Engineer: The target is the tRNA methyltransferase TrmJ from Gammaproteobacteria: MLSVVLVEPARAANVGAAARAMKTMGFTQLILIGSQPHLEDEARWVAHGATDILDNARVLDSFDDLRAEFDLLIATTARERGSPRTFLNPEELAITLGQSGAQSMALVFGRESSGLSNQELSQCDLFSYVPLAGDYPSLNLGQAVMVYTYALSGVERTIGLQTRDADERQIQSLKHKANELANQLGLSEQDKLRPWLQDSIGRLSERDCKLAHQLISDIMSKING

The starting design is an 87-residue minibinder: SEEDREFAAFARELLDITEEIVNTPGVSPEYRAAIRFFQIRLFNAMGNILEARRELREARAEVRAGGGRFTPAERREYRRLARLLGQ

A model of the two together, with the target as the first chain:
Amino acid sequence: MLSVVLVEPARAANVGAAARAMKTMGFTQLILIGSQPHLEDEARWVAHGATDILDNARVLDSFDDLRAEFDLLIATTARERGSPRTFLNPEELAITLGQSGAQSMALVFGRESSGLSNQELSQCDLFSYVPLAGDYPSLNLGQAVMVYTYALSGVERTIGLQTRDADERQIQSLKHKANELANQLGLSEQDKLRPWLQDSIGRLSERDCKLAHQLISDIMSKING
Amino acid sequence: SEEDREFAAFARELLDITEEIVNTPGVSPEYRAAIRFFQIRLFNAMGNILEARRELREARAEVRAGGGRFTPAERREYRRLARLLGQ
């Protein structure tokens, strides 16, 4: 759903800290562009109990590869610009993402020393920065990731609920079909296989309700025909 | 137990039926993946963990052999099944 993207991270400790922040707040999808410091021992030491996030991290060669994979690209920056762009704080970003209808989102963090390039920024859809109480120092990468993963932790939950509500009538129809299939197979009313079948069809419908209906119908046709 | 033996017989019937369906000409890659994931869940429910793990690997290899990739939804289900099967 939401991936954390680090563009050319320089320091293994910062990648480890980012992974730790991600796991703390329930995010698992890490992407690195243009460097691989997550492979160094220091990243693993700093990540502590979050080394699974480092192990599953994807590495891309260039920023251009993100456009094809995500509905929304969100740029983070430490600096305001004289640009006409609208910049959201993390709380405003959470509201905006919760209302967006996007199914896949990339939250993009730039290089420690130089941030995101103008070309990289031009490819992003939304822009965010963390307003700080003082002028200095800026957040390091791990701190920034922690702020955003905290602010966005509720967005994943909200989107999941909305998807569930939208599919409720289709899921009930599928559960009825699953009961019909169980009857055609000769299962007794109290057989524990009925709830297993209901659960299995429910999980399939989370992926694609049309494919779930098609599979049940094709199975029933083979039994009868 | 008696219920476990009945489930195994039921599951084998469904595996046979779904294998016939998946081998029908014109089955789309998306439908094929849905059928394979259902079969993996059947193998796991039968207690055939080694077969379930093998079928999980074969489902990925089958998509790659066709020059494709799992969709995001299919990748989520693949990862969920991998965790369930201790992969």
């Amino acid at each position: 759903m939401l991936s954390v993207v680090l563009v050319e991270p320089a320091r293994a400790a910062n990648v480890g800290a980012a992974a730790r922040a991600m796991k703390t707040m329930g995010f698992t999808q890490l992407i690195l562009i243009g460097s691989q410091p997550h492979l160094e021992d220091e990243a693993r030491w700093v990540a502590h109990g979050a080394t699974d996030i480092l192990d599953n991290a994807r590495v891309l060669d260039s920023f251009d590869d993100l456009r094809a994979e995500f509905d929304l690209l969100i740029a983070t920056t430490a600096r305001e610009r004289g640009s006409p762009r609208t910049f959201l704080n993390p709380e405003e970003l959470a509201i905006t993402l919760g209302q967006s209808g996007a199914q896949s989102m990339a939250l993009v963090f730039g290089r420690e020393s130089s941030g995101l390039s103008n070309q990289e920024l031009s490819q992003c859809d939304l822009f965010s920065y963390v307003p700080l109480a003082g002028d200095y120092p800026s957040l390091n990468l791990g701190q920034a990731v922690m702020v955003y993963t905290y602010a966005l932790s509720g967005v994943e939950r909200t989107i999941g609920l909305q998807t569930r509500d939208a599919d409720e009538r289709q899921i009930q129809s599928l559960k009825h079909k699953a009961n019909e299939l169980a009857n055609q197979l000769g299962l007794s009313e109290q057989d524990k296989l009925r709830p297993w079948l209901q659960d299995s069809i429910g999980r399939l419908s989370e992926r694609d309700c049309k494919l779930a209906h098609q599979l049940i119908s094709d199975i029933m046709s083979k039994i009868n025909g | 137990s008696e219920e476990d033996r009945e489930f195994a017989a039921f599951a084998r019937e469904l595996l046979d039926i779904t294998e016939e369906i998946v081998n029908t000409p014109g089955v789309s890659p998306e439908y094929r993946a849905a059928i394979r994931f259902f079969q993996i869940r059947l193998f796991n429910a039968m207690g055939n963990i080694l077969e379930a793990r093998r079928e999980l690997r074969e489902a990925r290899a089958e998509v790659r052999a066709g020059g494709g990739r799992f969709t995001p939804a299919e990748r989520r289900e693949y990862r969920r099944l991998a965790r369930l099967l201790g992969q």

Where do they meet?

Analyst: Mainly, the binder's first two helices lie against a helical target surface, where L185, L193, W196, L215 and I219 offer hydrophobic contact, bordered by charges such as D191, K192, R207 and K222. Three-digit residue numbers always belong to the target, and mutations are always in the binder. All structures and binding effects here are computed, not measured.

Engineer: The starting design is the current lead. Which way does Y31H shift affinity?

Analyst: Sharply downward, the prediction says. In helix 2, Y31 rests against L211, Q214 and L215, hydrogen-bonding to D218 and the backbone of Q214 and L215. The variant has no reliable placement; the shorter histidine probably cannot span those partners.

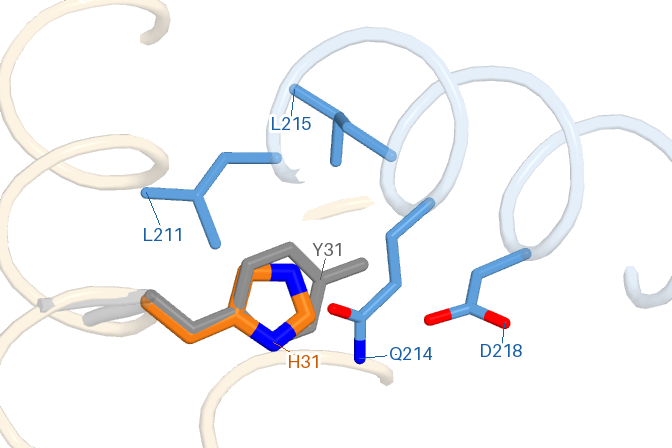
Y31H near target L211, Q214, L215 and D218, with the old side chain gray, the new one orange and the target blue. The close-ups each come from a single predicted structure, whose polar contacts are dashed; the text goes by what most predictions agree on, which may be fewer bonds.

Engineer: Is the variant with L14V, E30M and A34R a tighter or looser binder?

Analyst: Much looser, as modelled, with no dependable binding position. L14 in helix 1 originally meets I219, while E30 and A34 in helix 2 only graze R207 and L211. Valine may fall short, or arginine may be repelled by R207, but this trial cannot separate the causes.

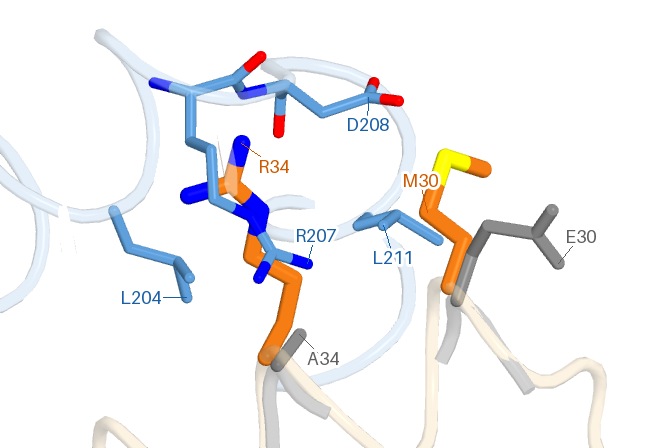
E30M and A34R near target L204, R207, D208 and L211.

Engineer: Does binding survive T18I intact?

Analyst: No, it is predicted to weaken greatly. T18 in helix 1 sits against I219. Isoleucine looks a natural partner there, yet the complex becomes uncertain, perhaps because there is no room for a larger branched side chain.

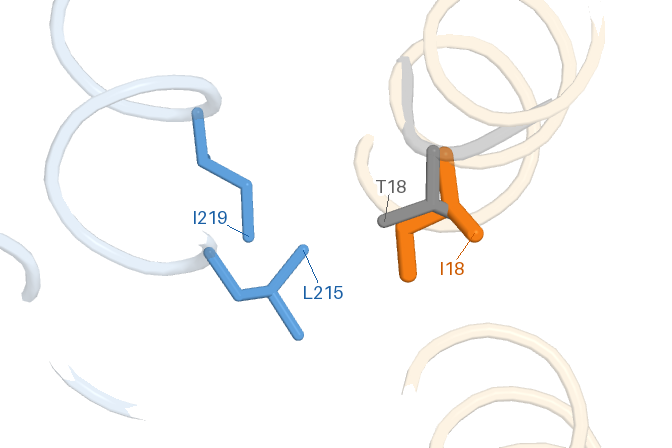
T18I near target L215 and I219.

Engineer: Where do I21G, F38Y and R80Y take affinity?

Analyst: Far down, by prediction, leaving no trustworthy arrangement. In the current lead, I21 in helix 1 covers D218, I219 and K222, F38 in helix 2 meets S200 and L215, and R80 in helix 4 lies near the like-charged R203. Glycine removes packing and favors helices poorly, though any of these mutations could contribute.

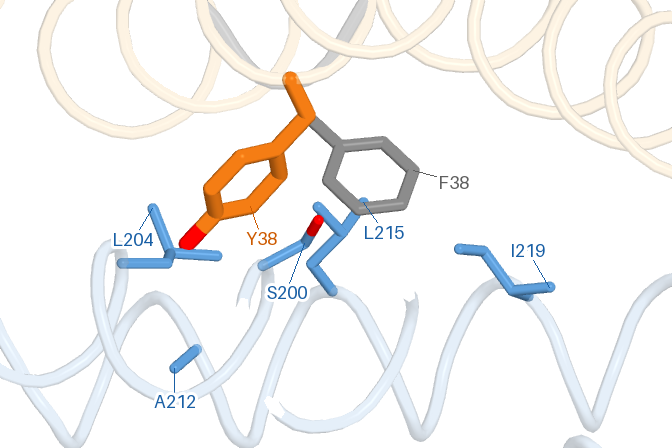
F38Y near target S200, L204, L215 and I219.

Engineer: Tighter or looser with E6D, E13L and E74D?

Analyst: Neither; computed affinity roughly matches the current lead. In helix 1, D6 barely reaches D191, which E6 faces charge against like charge, and position 13 still only brushes L185. In helix 4, D74 preserves the salt bridge to R207. With the chemistry of these contacts little altered, the starting design stays.

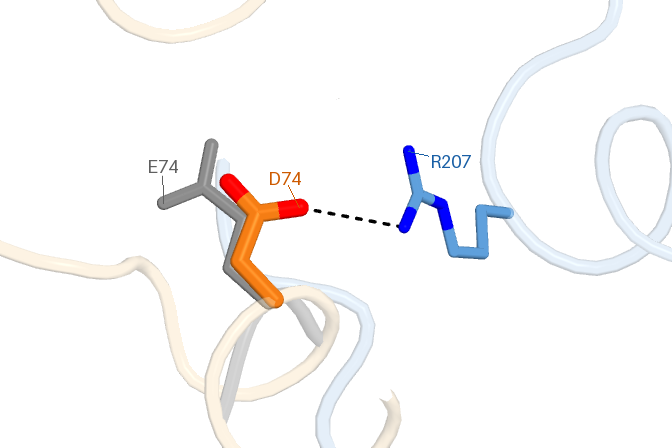
E74D beside target R207.

Engineer: Does binding withstand I17E, Y31A and E74D?

Analyst: No, the prediction is far weaker, and the placement is unresolved. I17E puts charge where helix 1 meets I219, K222 and I223, and Y31A removes the ring and its hydrogen bonding. These seem likelier causes than E74D, which keeps its salt bridge in the previous trial.

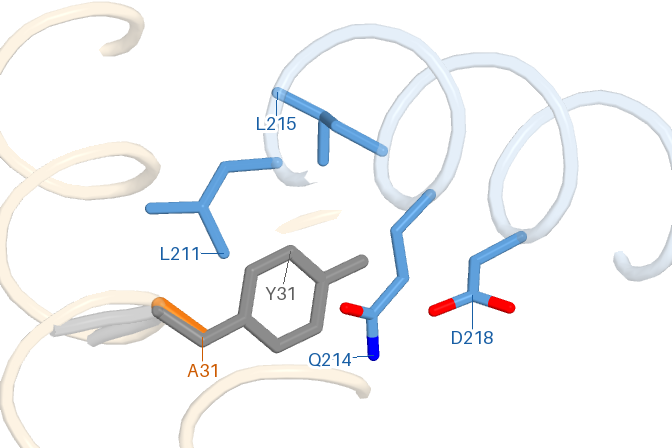
Y31A near target L211, Q214, L215 and D218.

Engineer: In which direction does E6R move affinity?

Analyst: Strongly upward, in the prediction. E6 holds a negative charge near the equally negative D191, whereas R6 forms a salt bridge with it. Turning repulsion into attraction probably explains the gain, despite F37 losing touch with R207. This variant becomes the current lead.

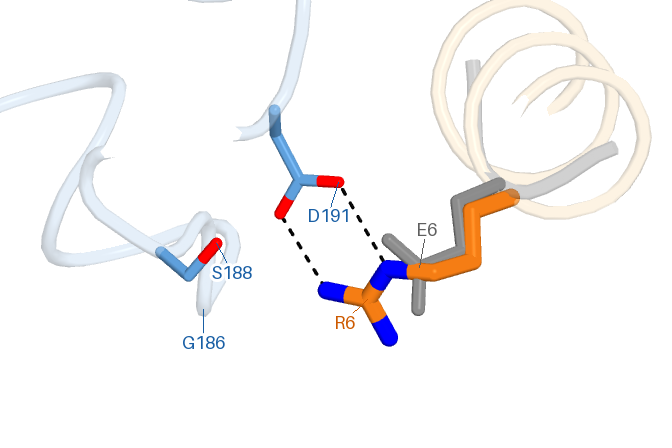
E6R near target G186, S188 and D191.

Engineer: Against that design, is L14M tighter or looser?

Analyst: Much looser, as computed. In the current lead, L14 nestles among L185, L193 and I219; methionine retains only I219, and the neighboring F10 shifts its contacts. Both side chains are hydrophobic, so leucine's branched shape appears to matter.

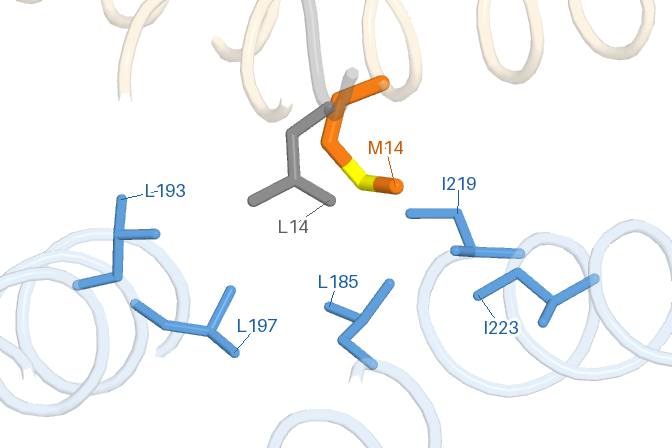
L14M among target L185, L193, L197, I219 and I223.

Engineer: Does binding hold with F7M, E13R and R60E?

Analyst: Yes, it is predicted to stay about level. In helix 1, M7 keeps the contact F7 makes with L193 but loses K192, while R13 settles against L185. Position 60 in helix 3, previously without a steady partner, gains a salt bridge to the target's R67. Gains and losses may cancel, and none of these mutations is kept.

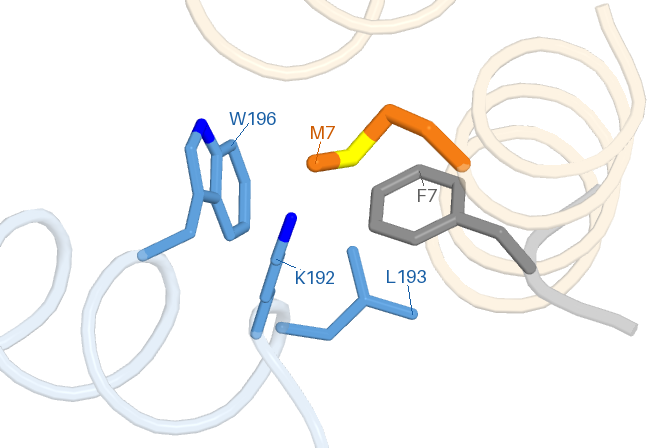
F7M near target K192, L193 and W196.

Engineer: Which way does F7W push affinity?

Analyst: Neither way; expected affinity hardly moves. Tryptophan keeps L193 and trades K192 for W196, while R41 loses its hydrogen bond to S200. Position 7 seems to accept several large hydrophobic side chains. The current lead retains F7.

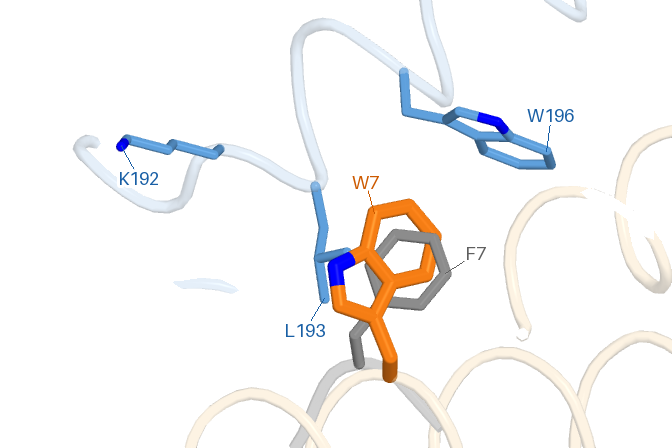
F7W near target K192, L193 and W196.

Engineer: Do F10M, E20D and L42T make a tighter or looser binder?

Analyst: A far looser one, as modelled. Position 10 keeps L187 but exchanges L193 for L185. Further along helix 1, the shorter D20 loses the salt bridge and packing that E20 has with K222. In helix 2, T42 still touches W196, with less hydrophobic bulk than leucine. The lost bridge is a plausible cause, but it is not isolated.

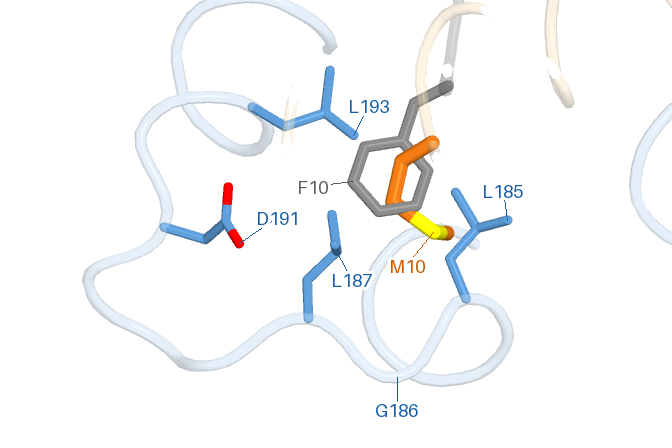
F10M near target L185, L187, D191 and L193.

Engineer: Does binding survive F10Q, R41Y and T71M?

Analyst: Yes, and it is predicted to improve. Q10 gives up L193 but keeps L187 and adds a hydrogen bond to D191, which suits this boundary between hydrophobic and charged surface. In helix 2, Y41 lies against R203, replacing a positive residue that hydrogen-bonds to S200. Loop position 71 has no lasting target contact before or after. Credit cannot be divided, and all three mutations enter the current lead.

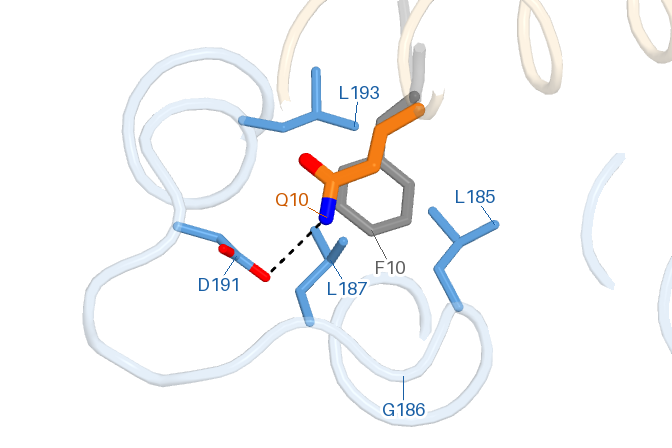
F10Q near target L185, L187, D191 and L193.

Engineer: What direction does affinity take with L14K?

Analyst: Steeply downward, by prediction, with no credible docked position. Lysine would bring a charge among L185, L193 and I219, where leucine fits. Like methionine, it also lacks leucine's branching, which supports a need for the right shape as well as hydrophobicity.

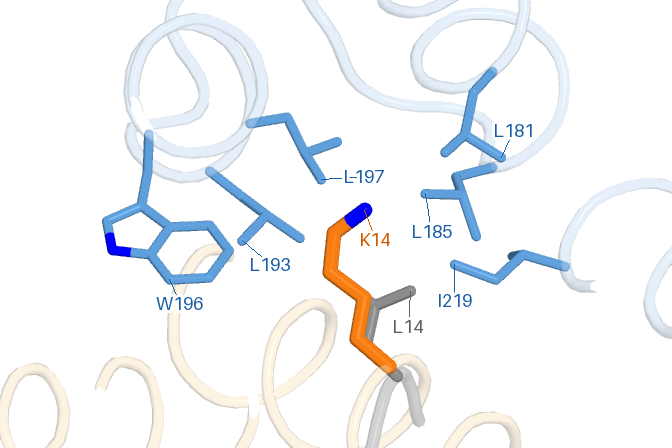
L14K among target L185, L193, W196 and I219.

Engineer: Is F38L tighter or looser?

Analyst: Neither; its computed affinity is close to the current lead's. F38 touches W196, S200 and L215. Leucine holds only W196, but the binder's I35 now reaches L215 and may compensate. An aromatic ring seems dispensable here, though F38 stays.

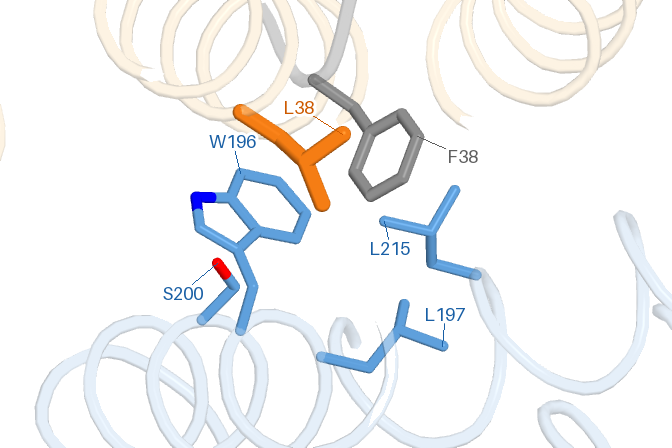
F38L near target W196, L197, S200 and L215.

Engineer: Does binding come through E13I, I21Y and Y31H intact?

Analyst: No, predicted binding falls heavily, and no convincing complex emerges. E13 only skims L185, but tyrosine might crowd the place I21 fills against D218, I219 and K222. Y31H alone causes a large predicted loss in the starting design, so it could suffice here.

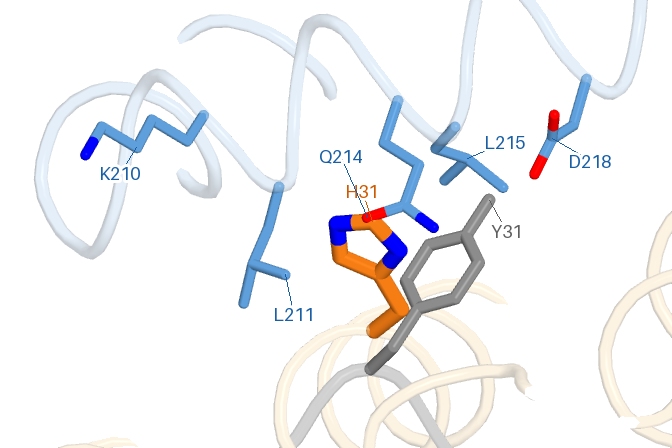
Y31H near target K210, L211, Q214, L215 and D218.

Engineer: How does F38N shift affinity?

Analyst: Downward, in the prediction. Asparagine keeps L215 but loses W196 and S200, and new contacts from F7, A34 and I35 evidently do not make up for it. Since leucine is tolerated, position 38 probably needs hydrophobic bulk. The mutation is left out.

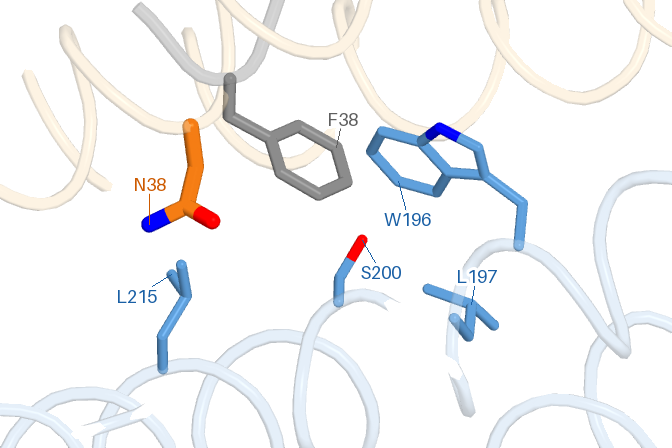
F38N near target W196, L197, S200 and L215.

Engineer: Which design is best overall?

Analyst: The one carrying E6R, F10Q, R41Y and T71M, with a confidently modelled interface and far better predicted binding than the start: SEEDRRFAAQARELLDITEEIVNTPGVSPEYRAAIRFFQIYLFNAMGNILEARRELREARAEVRAGGGRFMPAERREYRRLARLLGQ

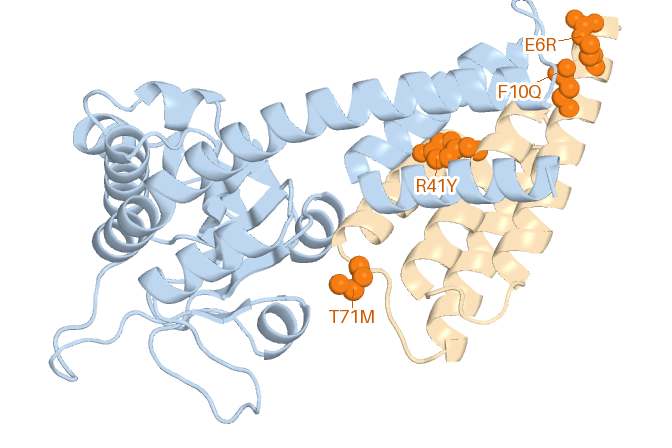
The whole final complex, with the target pale blue, the binder pale orange and side chains that differ from the start as orange spheres.

Engineer: What does this target want from a binder?

Analyst: The predictions favor a closely fitted hydrophobic center: leucine at 14 against L185, L193 and I219, a small threonine at 18, and tyrosine at 31 to combine packing with hydrogen bonding. I17 and I21 also cover I219, although they are changed only alongside other mutations. Positions 7 and 38 are more forgiving, provided they stay large and hydrophobic.

Around that center, the predictions favor complementary charge, most clearly arginine at 6 facing D191. The best design also pairs E3 and D4 with K192, E20 with K222, and the binder's R75 and R76 with the target's D125 and D71. Q10 and Y41 have support only as part of a group. Avoid an acid at 6, a charged or unbranched side chain at 14, extra bulk at 18, a shorter residue at 31, and a small polar one at 38.